# Nanobody design against the Nitrososphaera output domain-containing protein

The target was the Nitrososphaera output domain-containing protein, possibly a single domain of it: MFQTNISVLVDAMLQNVRATLGREAYDVVMSKIIGDYFGESMDIREAIMCRPELFETAFLELLGQMGIILLSKSLAETCPESIGMQYSKRGDFARYITALYST

Starting nanobody, numbered sequentially along the chain: QVQLQESGGGLVQPGGSLRLSCAASGSISSSDLVGWYRQAPGKQREPVAISISGGATEYAEPVKGRFTISRDNAQNKVYLQMNSLKPEDTAVYYCWLFNVRTAEDSWGQGTQVTVSS

The predicted pose of the binder on its target:
Amino acid sequence: MFQTNISVLVDAMLQNVRATLGREAYDVVMSKIIGDYFGESMDIREAIMCRPELFETAFLELLGQMGIILLSKSLAETCPESIGMQYSKRGDFARYITALYST
Amino acid sequence: QVQLQESGGGLVQPGGSLRLSCAASGSISSSDLVGWYRQAPGKQREPVAISISGGATEYAEPVKGRFTISRDNAQNKVYLQMNSLKPEDTAVYYCWLFNVRTAEDSWGQGTQVTVSS
């Protein structure tokens, strides 16, 4: 239970989201999420790791149901087989992040 | 403030094809996200296809291999080519744009697609 896989998976997921959206759209979306839902100084990795439900809410409020497609792709490309979780709806992201803390 | 207007909907037989167009009143940047949603009678609006920066595309599972999104940024247009249409594709189709400059989305008013014998 001392593996650091939560941080590695969050970084990998963010790289996939960035590759999917493109740099400019990614920068705008993440900046808007931090500015509107968190604090201006909070790092996006910290936001996801500490408040995954709020991050997911912010992401989906900004991008709507298209955000589900984007998160599904990003998680499918980074999700360890041992988790066995399928992302398909609002709430699955927060459950995924929470489950990583239990491994 | 970008306005979106869809066209190209109509009645088509199963197995047929339609091409939807979406005209934007302002410039579409190559960094903007554009896409299509649909809403079938009695159901919630759902995403169908998205075109992202760099020209990559993603699709909802029920339409993969049958639908193709494309964009013409010089003409401020977005398209959805729909092939091998099924009755389950019957819906109002909405054009969607996320403007990276303003971080706001825009919606068209929708165009009806009906797939029926």

All structures and binding outcomes here were computational predictions, not measurements.

## Trial 1: p.Ser53Asp/p.Tyr59Asn/p.Asp105Ser

In the starting nanobody, Ser53 of CDR2 grazed target Leu21 and Gly22, while Tyr59 of CDR2 and Asp105 of CDR3 had no consistent partner. The variant was predicted to bind better and became the running best.

Asp53 kept the same faint contacts, Asn59 brushed target Ile69, and Ser105 brushed target Leu62. Removing a charge near that leucine may have helped, but such light contacts did not explain the gain.

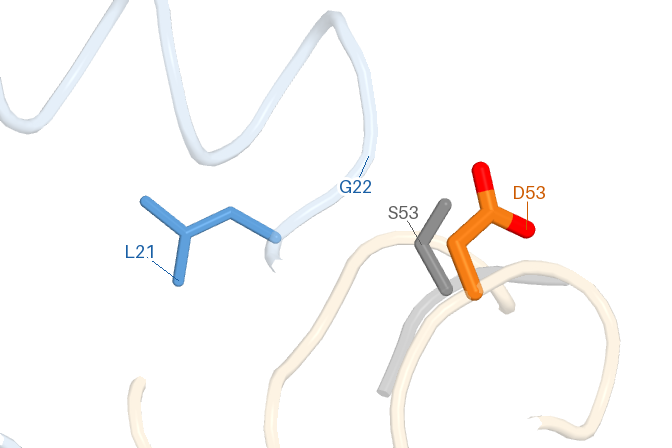
The p.Ser53Asp change beside target Leu21 and Gly22, with the old side chain gray, the new one orange and target residues blue. The close-ups each come from a single predicted structure, whose polar contacts are dashed; the discussion ignores those that don't recur across predictions.

## Trial 2: p.Ser31Arg/p.Gly35Ala/p.Asp53Leu

In CDR1, Ser31 lay against target Glu24 and hydrogen-bonded to it, and Gly35 just reached target Met66. Binder Asp53 skimmed target Leu21 and Gly22. A large predicted loss followed, and the changes were dropped.

The variant could not be reliably placed on the target. Arginine can pair with glutamate, but it may have been too long for the space serine occupied.

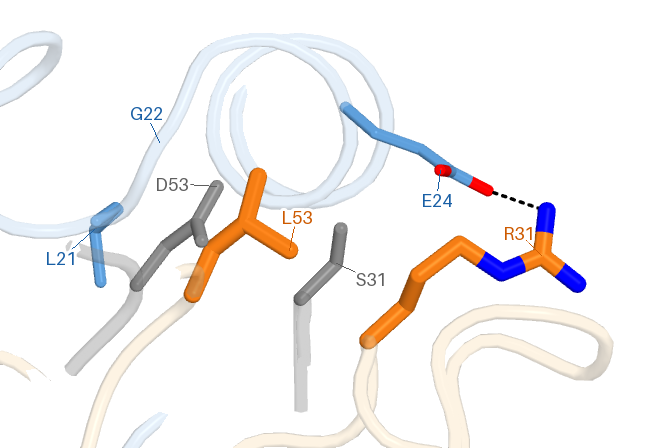
The p.Ser31Arg/p.Asp53Leu changes with target Leu21, Gly22 and Glu24.

## Trial 3: p.Leu33Pro/p.Val34Tyr/p.Gly35Leu

Of these CDR1 neighbours, Leu33 rested on target Leu21 and Ala25, Val34 made no lasting contact, and Gly35 grazed target Met66. Together the changes were predicted to improve binding, and all were carried forward.

Pro33 kept the old leucine's partners, Tyr34 brushed target Met66, and Leu35 packed against it. The pose shifted: binder Trp96 gained packing and a backbone hydrogen bond at target Leu63. In the framework, Tyr37 traded its hold on target Met66 for packing on target Gln65, which binder Pro47 left. Leucine plausibly filled space beside the methionine while proline stiffened the loop.

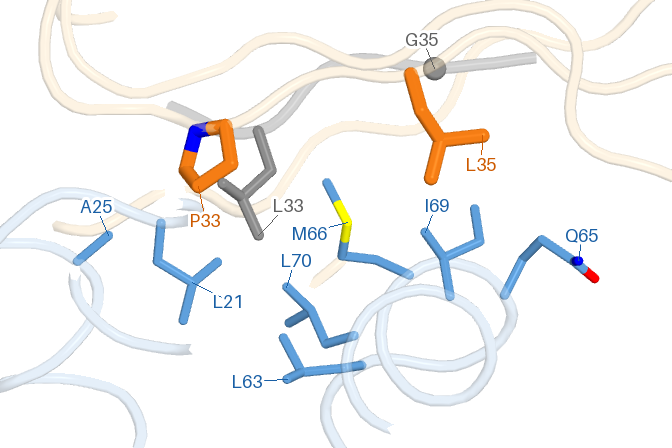
The p.Leu33Pro/p.Gly35Leu changes among target Leu21, Ala25, Leu63, Gln65 and Met66.

## Trial 4: p.Ile52Leu/p.Phe98Tyr/p.Ser105Gly

Ile52 of CDR2 contacted target Thr20. In CDR3, Phe98 sat among target Val28, Val29, Leu62 and Leu63, and Ser105 now hydrogen-bonded to the target's Leu62 backbone. The variant was predicted to bind much worse and was discarded.

No trustworthy complex emerged. Tyrosine may have pushed a hydroxyl into a nonpolar patch, while glycine removed a side chain capable of hydrogen bonding.

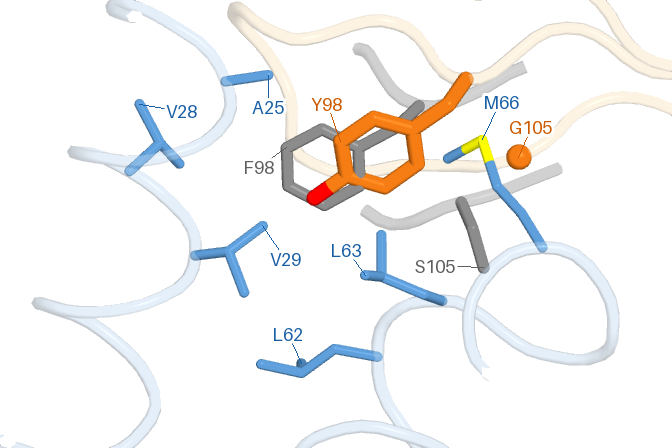
The p.Phe98Tyr/p.Ser105Gly changes with target Val28, Val29, Leu62 and Leu63.

## Trial 5: p.Ser31Glu/p.Ile52Thr/p.Ser105Glu

Binder Ser31 and Ser105 hydrogen-bonded to the target's Glu24 and Leu62 backbone, respectively, and binder Ile52 leaned on target Thr20. The changes were predicted to impair binding severely, so the running best stood.

The binding geometry was uncertain. Glutamate at binder position 31 could have repelled target Glu24, and threonine offered less nonpolar surface than isoleucine.

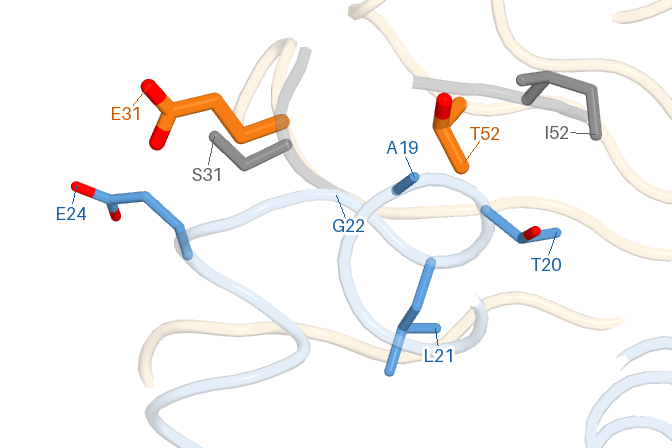
The p.Ser31Glu/p.Ile52Thr changes near target Thr20, Leu21 and Glu24.

## Trial 6: p.Ser31Tyr/p.Asp53Val/p.Ala103Gln

Binder Ser31 bonded to target Glu24. Binder Asp53 lay on target Gly22 and shared a backbone-to-backbone hydrogen bond with target Thr20, while Ala103 of CDR3 touched target Lys32. The result was a large predicted loss, and nothing was kept.

No dependable pose was available to explain it, though tyrosine and glutamine may have crowded sites previously held by small residues.

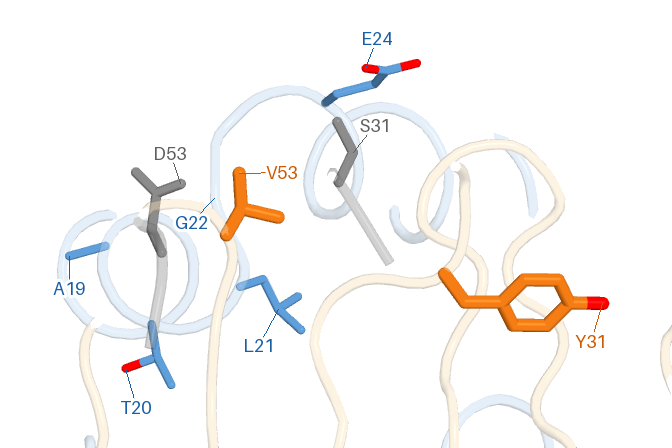
The p.Ser31Tyr/p.Asp53Val changes laid onto the earlier design's pose, with target Thr20, Gly22 and Glu24.

## Trial 7: p.Tyr34Leu/p.Ile50Trp/p.Val100Tyr

Binder Tyr34 grazed target Met66, Ile50 of CDR2 rested on target Ile69, and Val100 of CDR3 met target Ala25. This variant was predicted to bind far worse and was set aside.

Leu34 and Trp50 kept their predecessors' partners, Tyr100 added target Glu24, and binder Pro33 and Ile52 reached target Met66. However, binder Ser31 lost its bond and packing with Glu24, and Pro33 left Ala25. The bulky Tyr100 may have displaced CDR1 from this target helix.

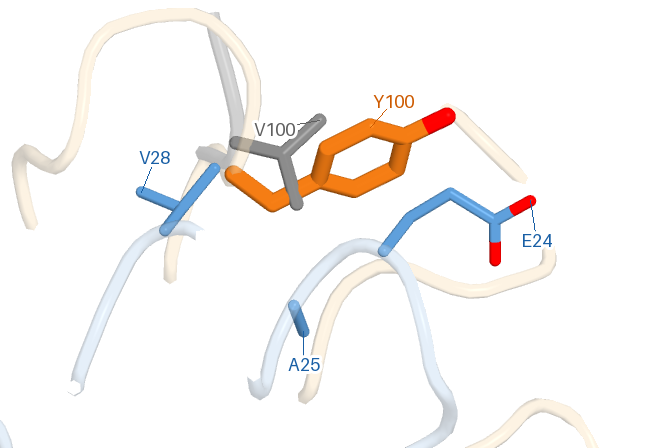
The p.Val100Tyr change against target Glu24, Ala25 and Val28.

## Trial 8: p.Ser31Ala/p.Leu35Phe/p.Asp53Gln

Binder Ser31 hydrogen-bonded to target Glu24, binder Leu35 covered target Met66, and binder Asp53 engaged target Thr20 and Gly22. The changes brought a predicted loss and were not retained.

Ala31, Phe35 and Gln53 still lay against target Glu24, Met66 and Gly22, respectively, but the hydrogen bonds to Glu24 and the Thr20 backbone disappeared. Those bonds probably supplied something that packing could not replace.

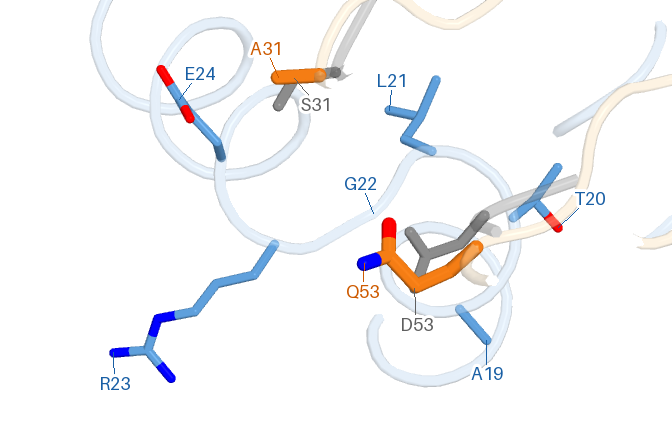
The p.Ser31Ala/p.Asp53Gln changes beside target Thr20, Gly22 and Glu24.

## Trial 9: p.Tyr34Ile/p.Val100Pro/p.Ala103Met

The binder's Tyr34 lightly touched target Met66, and its Val100 and Ala103 sat against target Ala25 and Lys32. A large predicted loss left the running best unchanged.

The nanobody found no convincing placement. Proline may have distorted CDR3, or methionine may have lacked room, but the effects could not be separated.

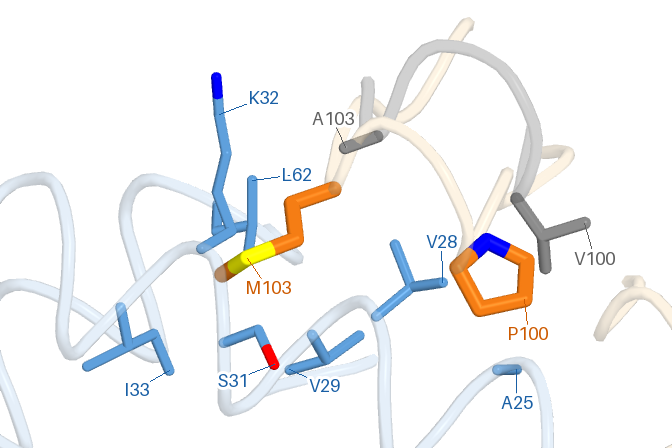
The p.Val100Pro/p.Ala103Met changes laid onto the earlier design's pose, with target Ala25, Val28 and Lys32.

## Trial 10: p.Ile52Leu/p.Asp53Val/p.Ala103Trp

Binder Ile52 and Asp53 held target Thr20 through packing and a backbone bond, respectively, and binder Ala103 met target Lys32. The set was predicted to impair binding greatly and was rejected.

The new contacts could not be established. Tryptophan was possibly too large beside the lysine, and altered side-chain branching may have disturbed CDR2.

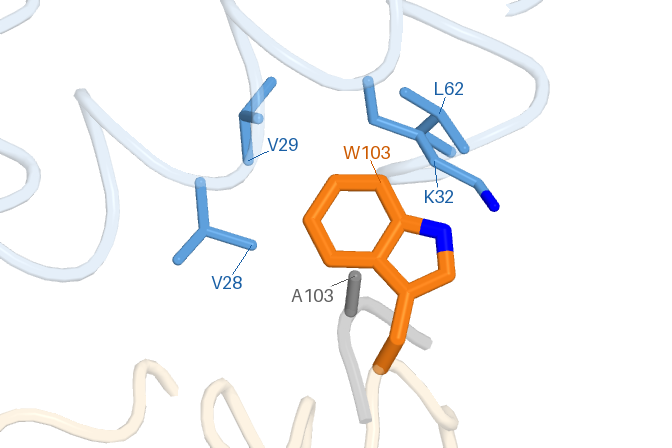
The p.Ala103Trp change with target Val28, Val29, Lys32 and Leu62.

## Trial 11: p.Ser31Gly/p.Leu35Ile/p.Ala103Met

Binder Ser31, Leu35 and Ala103 contacted target Glu24, Met66 and Lys32, respectively. Predicted to bind much worse, the variant went no further.

Its position on the target remained unresolved. Glycine lacked serine's hydroxyl, isoleucine branched closer to the backbone than leucine, and methionine added bulk; any of these could have contributed.

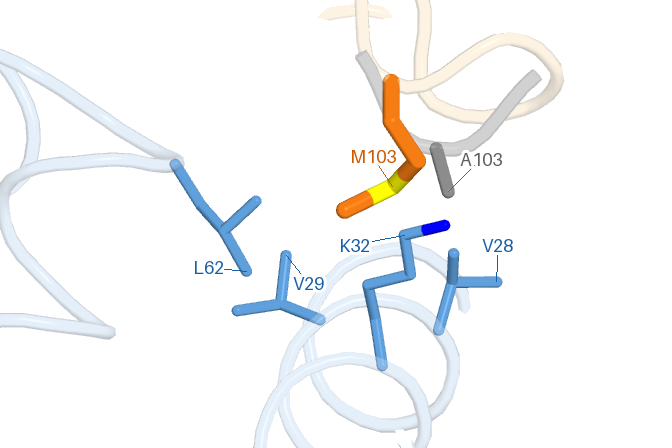
The p.Ala103Met change near target Val28, Val29, Lys32 and Leu62.

## Trial 12: p.Pro33Leu

This change restored the starting residue in CDR1, where Pro33 rested on target Leu21 and Ala25. On its own it caused a large predicted loss, so proline stayed.

Leu33 kept both partners and added target Met66, and binder Pro47 regained target Gln65. Yet binder Glu58 lost its salt bridge to target Lys73, and binder Trp96 and Ser105 lost their bonds to the target backbone at Leu63 and Leu62. The compact, rigid proline apparently seated the nanobody in a way that supported distant polar contacts.

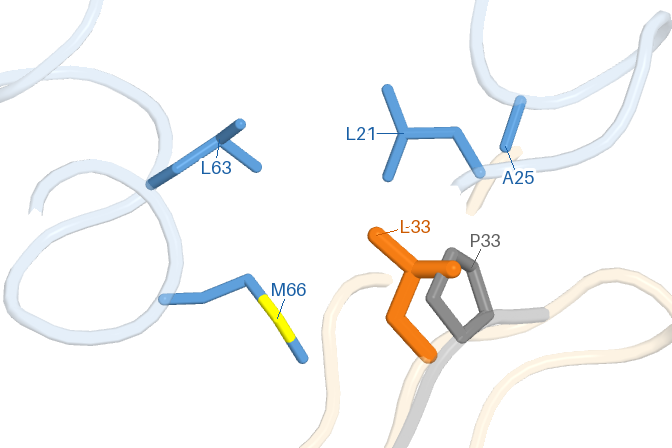
The p.Pro33Leu change among target Leu21, Ala25, Leu63 and Met66.

## Trial 13: p.Ile50Thr/p.Ser51Leu/p.Phe98Asp

In CDR2, Ile50 lay on target Ile69 and Ser51 skimmed target Thr20. Binder Phe98 occupied the patch formed by target Val28, Val29, Leu62 and Leu63. The changes were predicted to impair binding sharply and were abandoned.

No reliable arrangement was found. Burying a charged aspartate among those hydrocarbon side chains would probably have been costly, although the CDR2 changes may also have mattered.

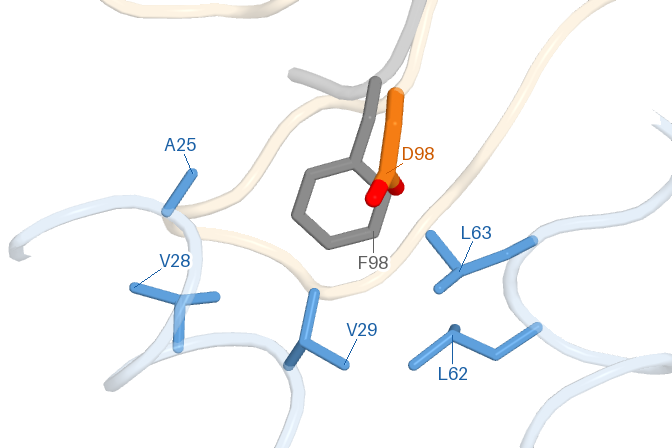
The p.Phe98Asp change laid onto the earlier design's pose, with target Val28, Val29, Leu62 and Leu63.

## Trial 14: p.Pro33Gly/p.Ser51Val/p.Glu58Asp

Binder Pro33 touched target Leu21 and Ala25, binder Ser51 grazed target Thr20, and Glu58 of CDR2 formed a salt bridge with target Lys73. The outcome was a large predicted loss, and the running best held.

The nanobody adopted a different pose, with Asp58 packed against and salt-bridged to target Lys32. Gly33 only brushed target Met66, and Val51 had no stable partner. Replacing proline with flexible glycine may have loosened the original seating.

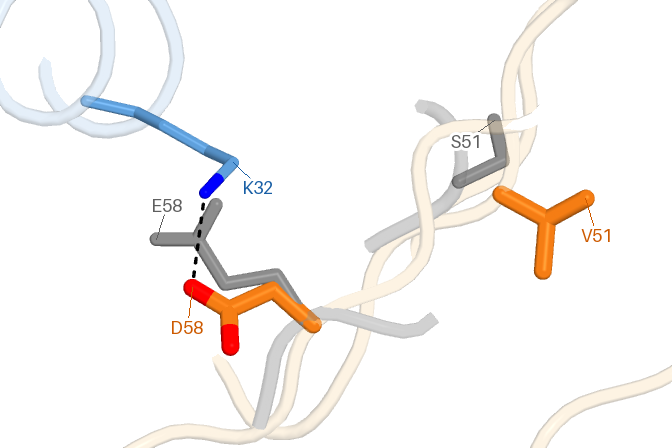
The p.Ser51Val/p.Glu58Asp changes with target Lys32, the old binder laid onto the new pose.

## Trial 15: p.Ile50Phe

Ile50 of CDR2 packed against target Ile69. Its replacement gave a predicted gain, and this variant became the running best.

Phe50 retained Ile69 and also reached target Thr20 and Lys73, spanning two helical segments. The ring's broader packing seemingly outweighed the loss of binder Glu58's salt bridge to Lys73 and binder Trp96's bond to the target Leu63 backbone. Size alone was probably insufficient, since tryptophan had not made these extra contacts in trial 7, albeit alongside other changes.

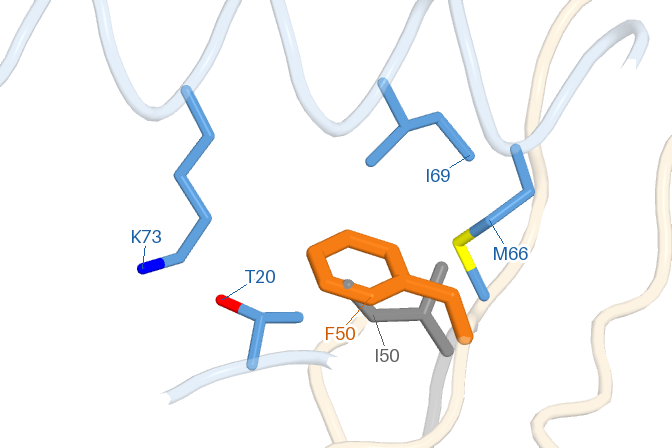
The p.Ile50Phe change with target Thr20, Met66, Ile69 and Lys73.

## Trial 16: p.Ser31Gln/p.Ser51Gly/p.Ser105His

Among these binder serines, Ser31 bonded to target Glu24, Ser51 grazed target Thr20 and Met66, and Ser105 bonded to the target Leu62 backbone. The variant was predicted to bind far worse and was dropped.

His105 preserved the backbone bond and added packing on target Leu63 and Gly64. Gln31 touched Glu24 without a hydrogen bond, and Gly51 lost contact. Binder Leu35 also left target Gln65, and binder Asp53 lost its bond to Thr20. Weakening around CDR1 and CDR2 likely exceeded anything histidine added.

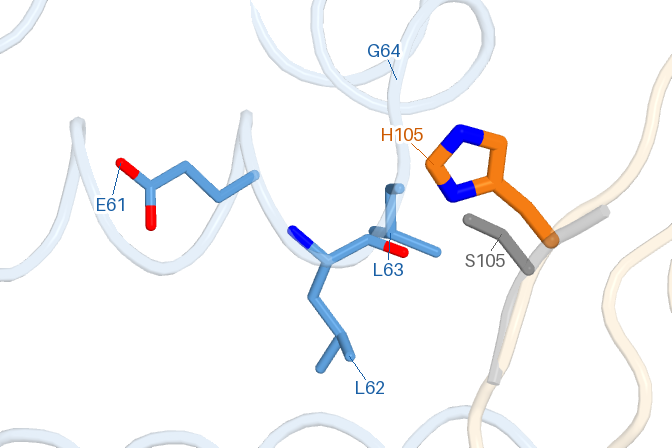
The p.Ser105His change beside target Glu61, Leu62, Leu63 and Gly64.

## Trial 17: p.Ser31Leu/p.Leu35Ile/p.Phe98Tyr

Binder Ser31 bonded to target Glu24, binder Leu35 lay across target Gln65 and Met66, and binder Phe98 nestled among target Val28, Val29, Leu62 and Leu63. The changes produced a large predicted loss and were discarded.

No credible pose resulted. Removing a hydroxyl beside the glutamate while adding one in the nonpolar patch may have mismatched both sites.

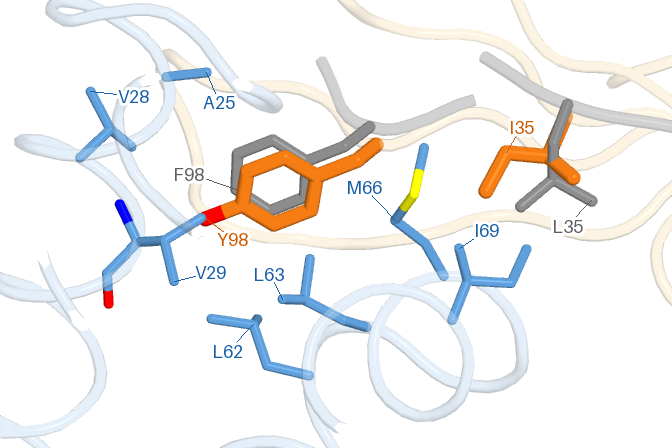
The p.Leu35Ile/p.Phe98Tyr changes laid onto the earlier design's pose, with target Val28, Val29, Leu62, Leu63 and Met66.

## What the predictions favored

The overall best came from trial 15 and was predicted to bind far better than the start. It carried p.Leu33Pro/p.Val34Tyr/p.Gly35Leu/p.Ile50Phe/p.Ser53Asp/p.Tyr59Asn/p.Asp105Ser.

Final sequence: QVQLQESGGGLVQPGGSLRLSCAASGSISSSDPYLWYRQAPGKQREPVAFSIDGGATENAEPVKGRFTISRDNAQNKVYLQMNSLKPEDTAVYYCWLFNVRTAESSWGQGTQVTVSS

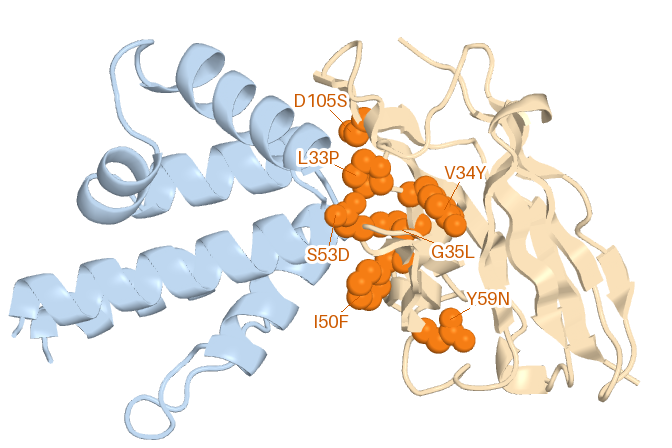
The whole final complex, with the target pale blue, the binder pale orange and side chains that differ from the start as orange spheres.

The predictions favored a closely fitted nonpolar core. Single changes supported binder Pro33 over leucine against target Leu21 and Ala25, and binder Phe50 over isoleucine against target Thr20, Ile69 and Lys73. The core also placed binder Leu35 and Trp96 on target Met66, and binder Phe98 among target Val28, Val29, Leu62 and Leu63. Around it, binder Ile52 met target Thr20, binder Val100 met target Glu24 and Ala25, and framework Tyr37 and Pro47 met target Gln65 and Ile69.

The favored design also kept hydrogen bonds from a small polar Ser31 to target Glu24, from its Asp53 backbone to target Thr20, and from its Ser105 to the target Leu62 backbone.

On the weaker evidence of combined changes, the predictions argued against replacing binder Ser31 or Ile52, enlarging Ala103, putting isoleucine at position 35, or adding polarity at position 98. Extra packing was no guarantee of a predicted gain, particularly when it cost hydrogen bonds elsewhere.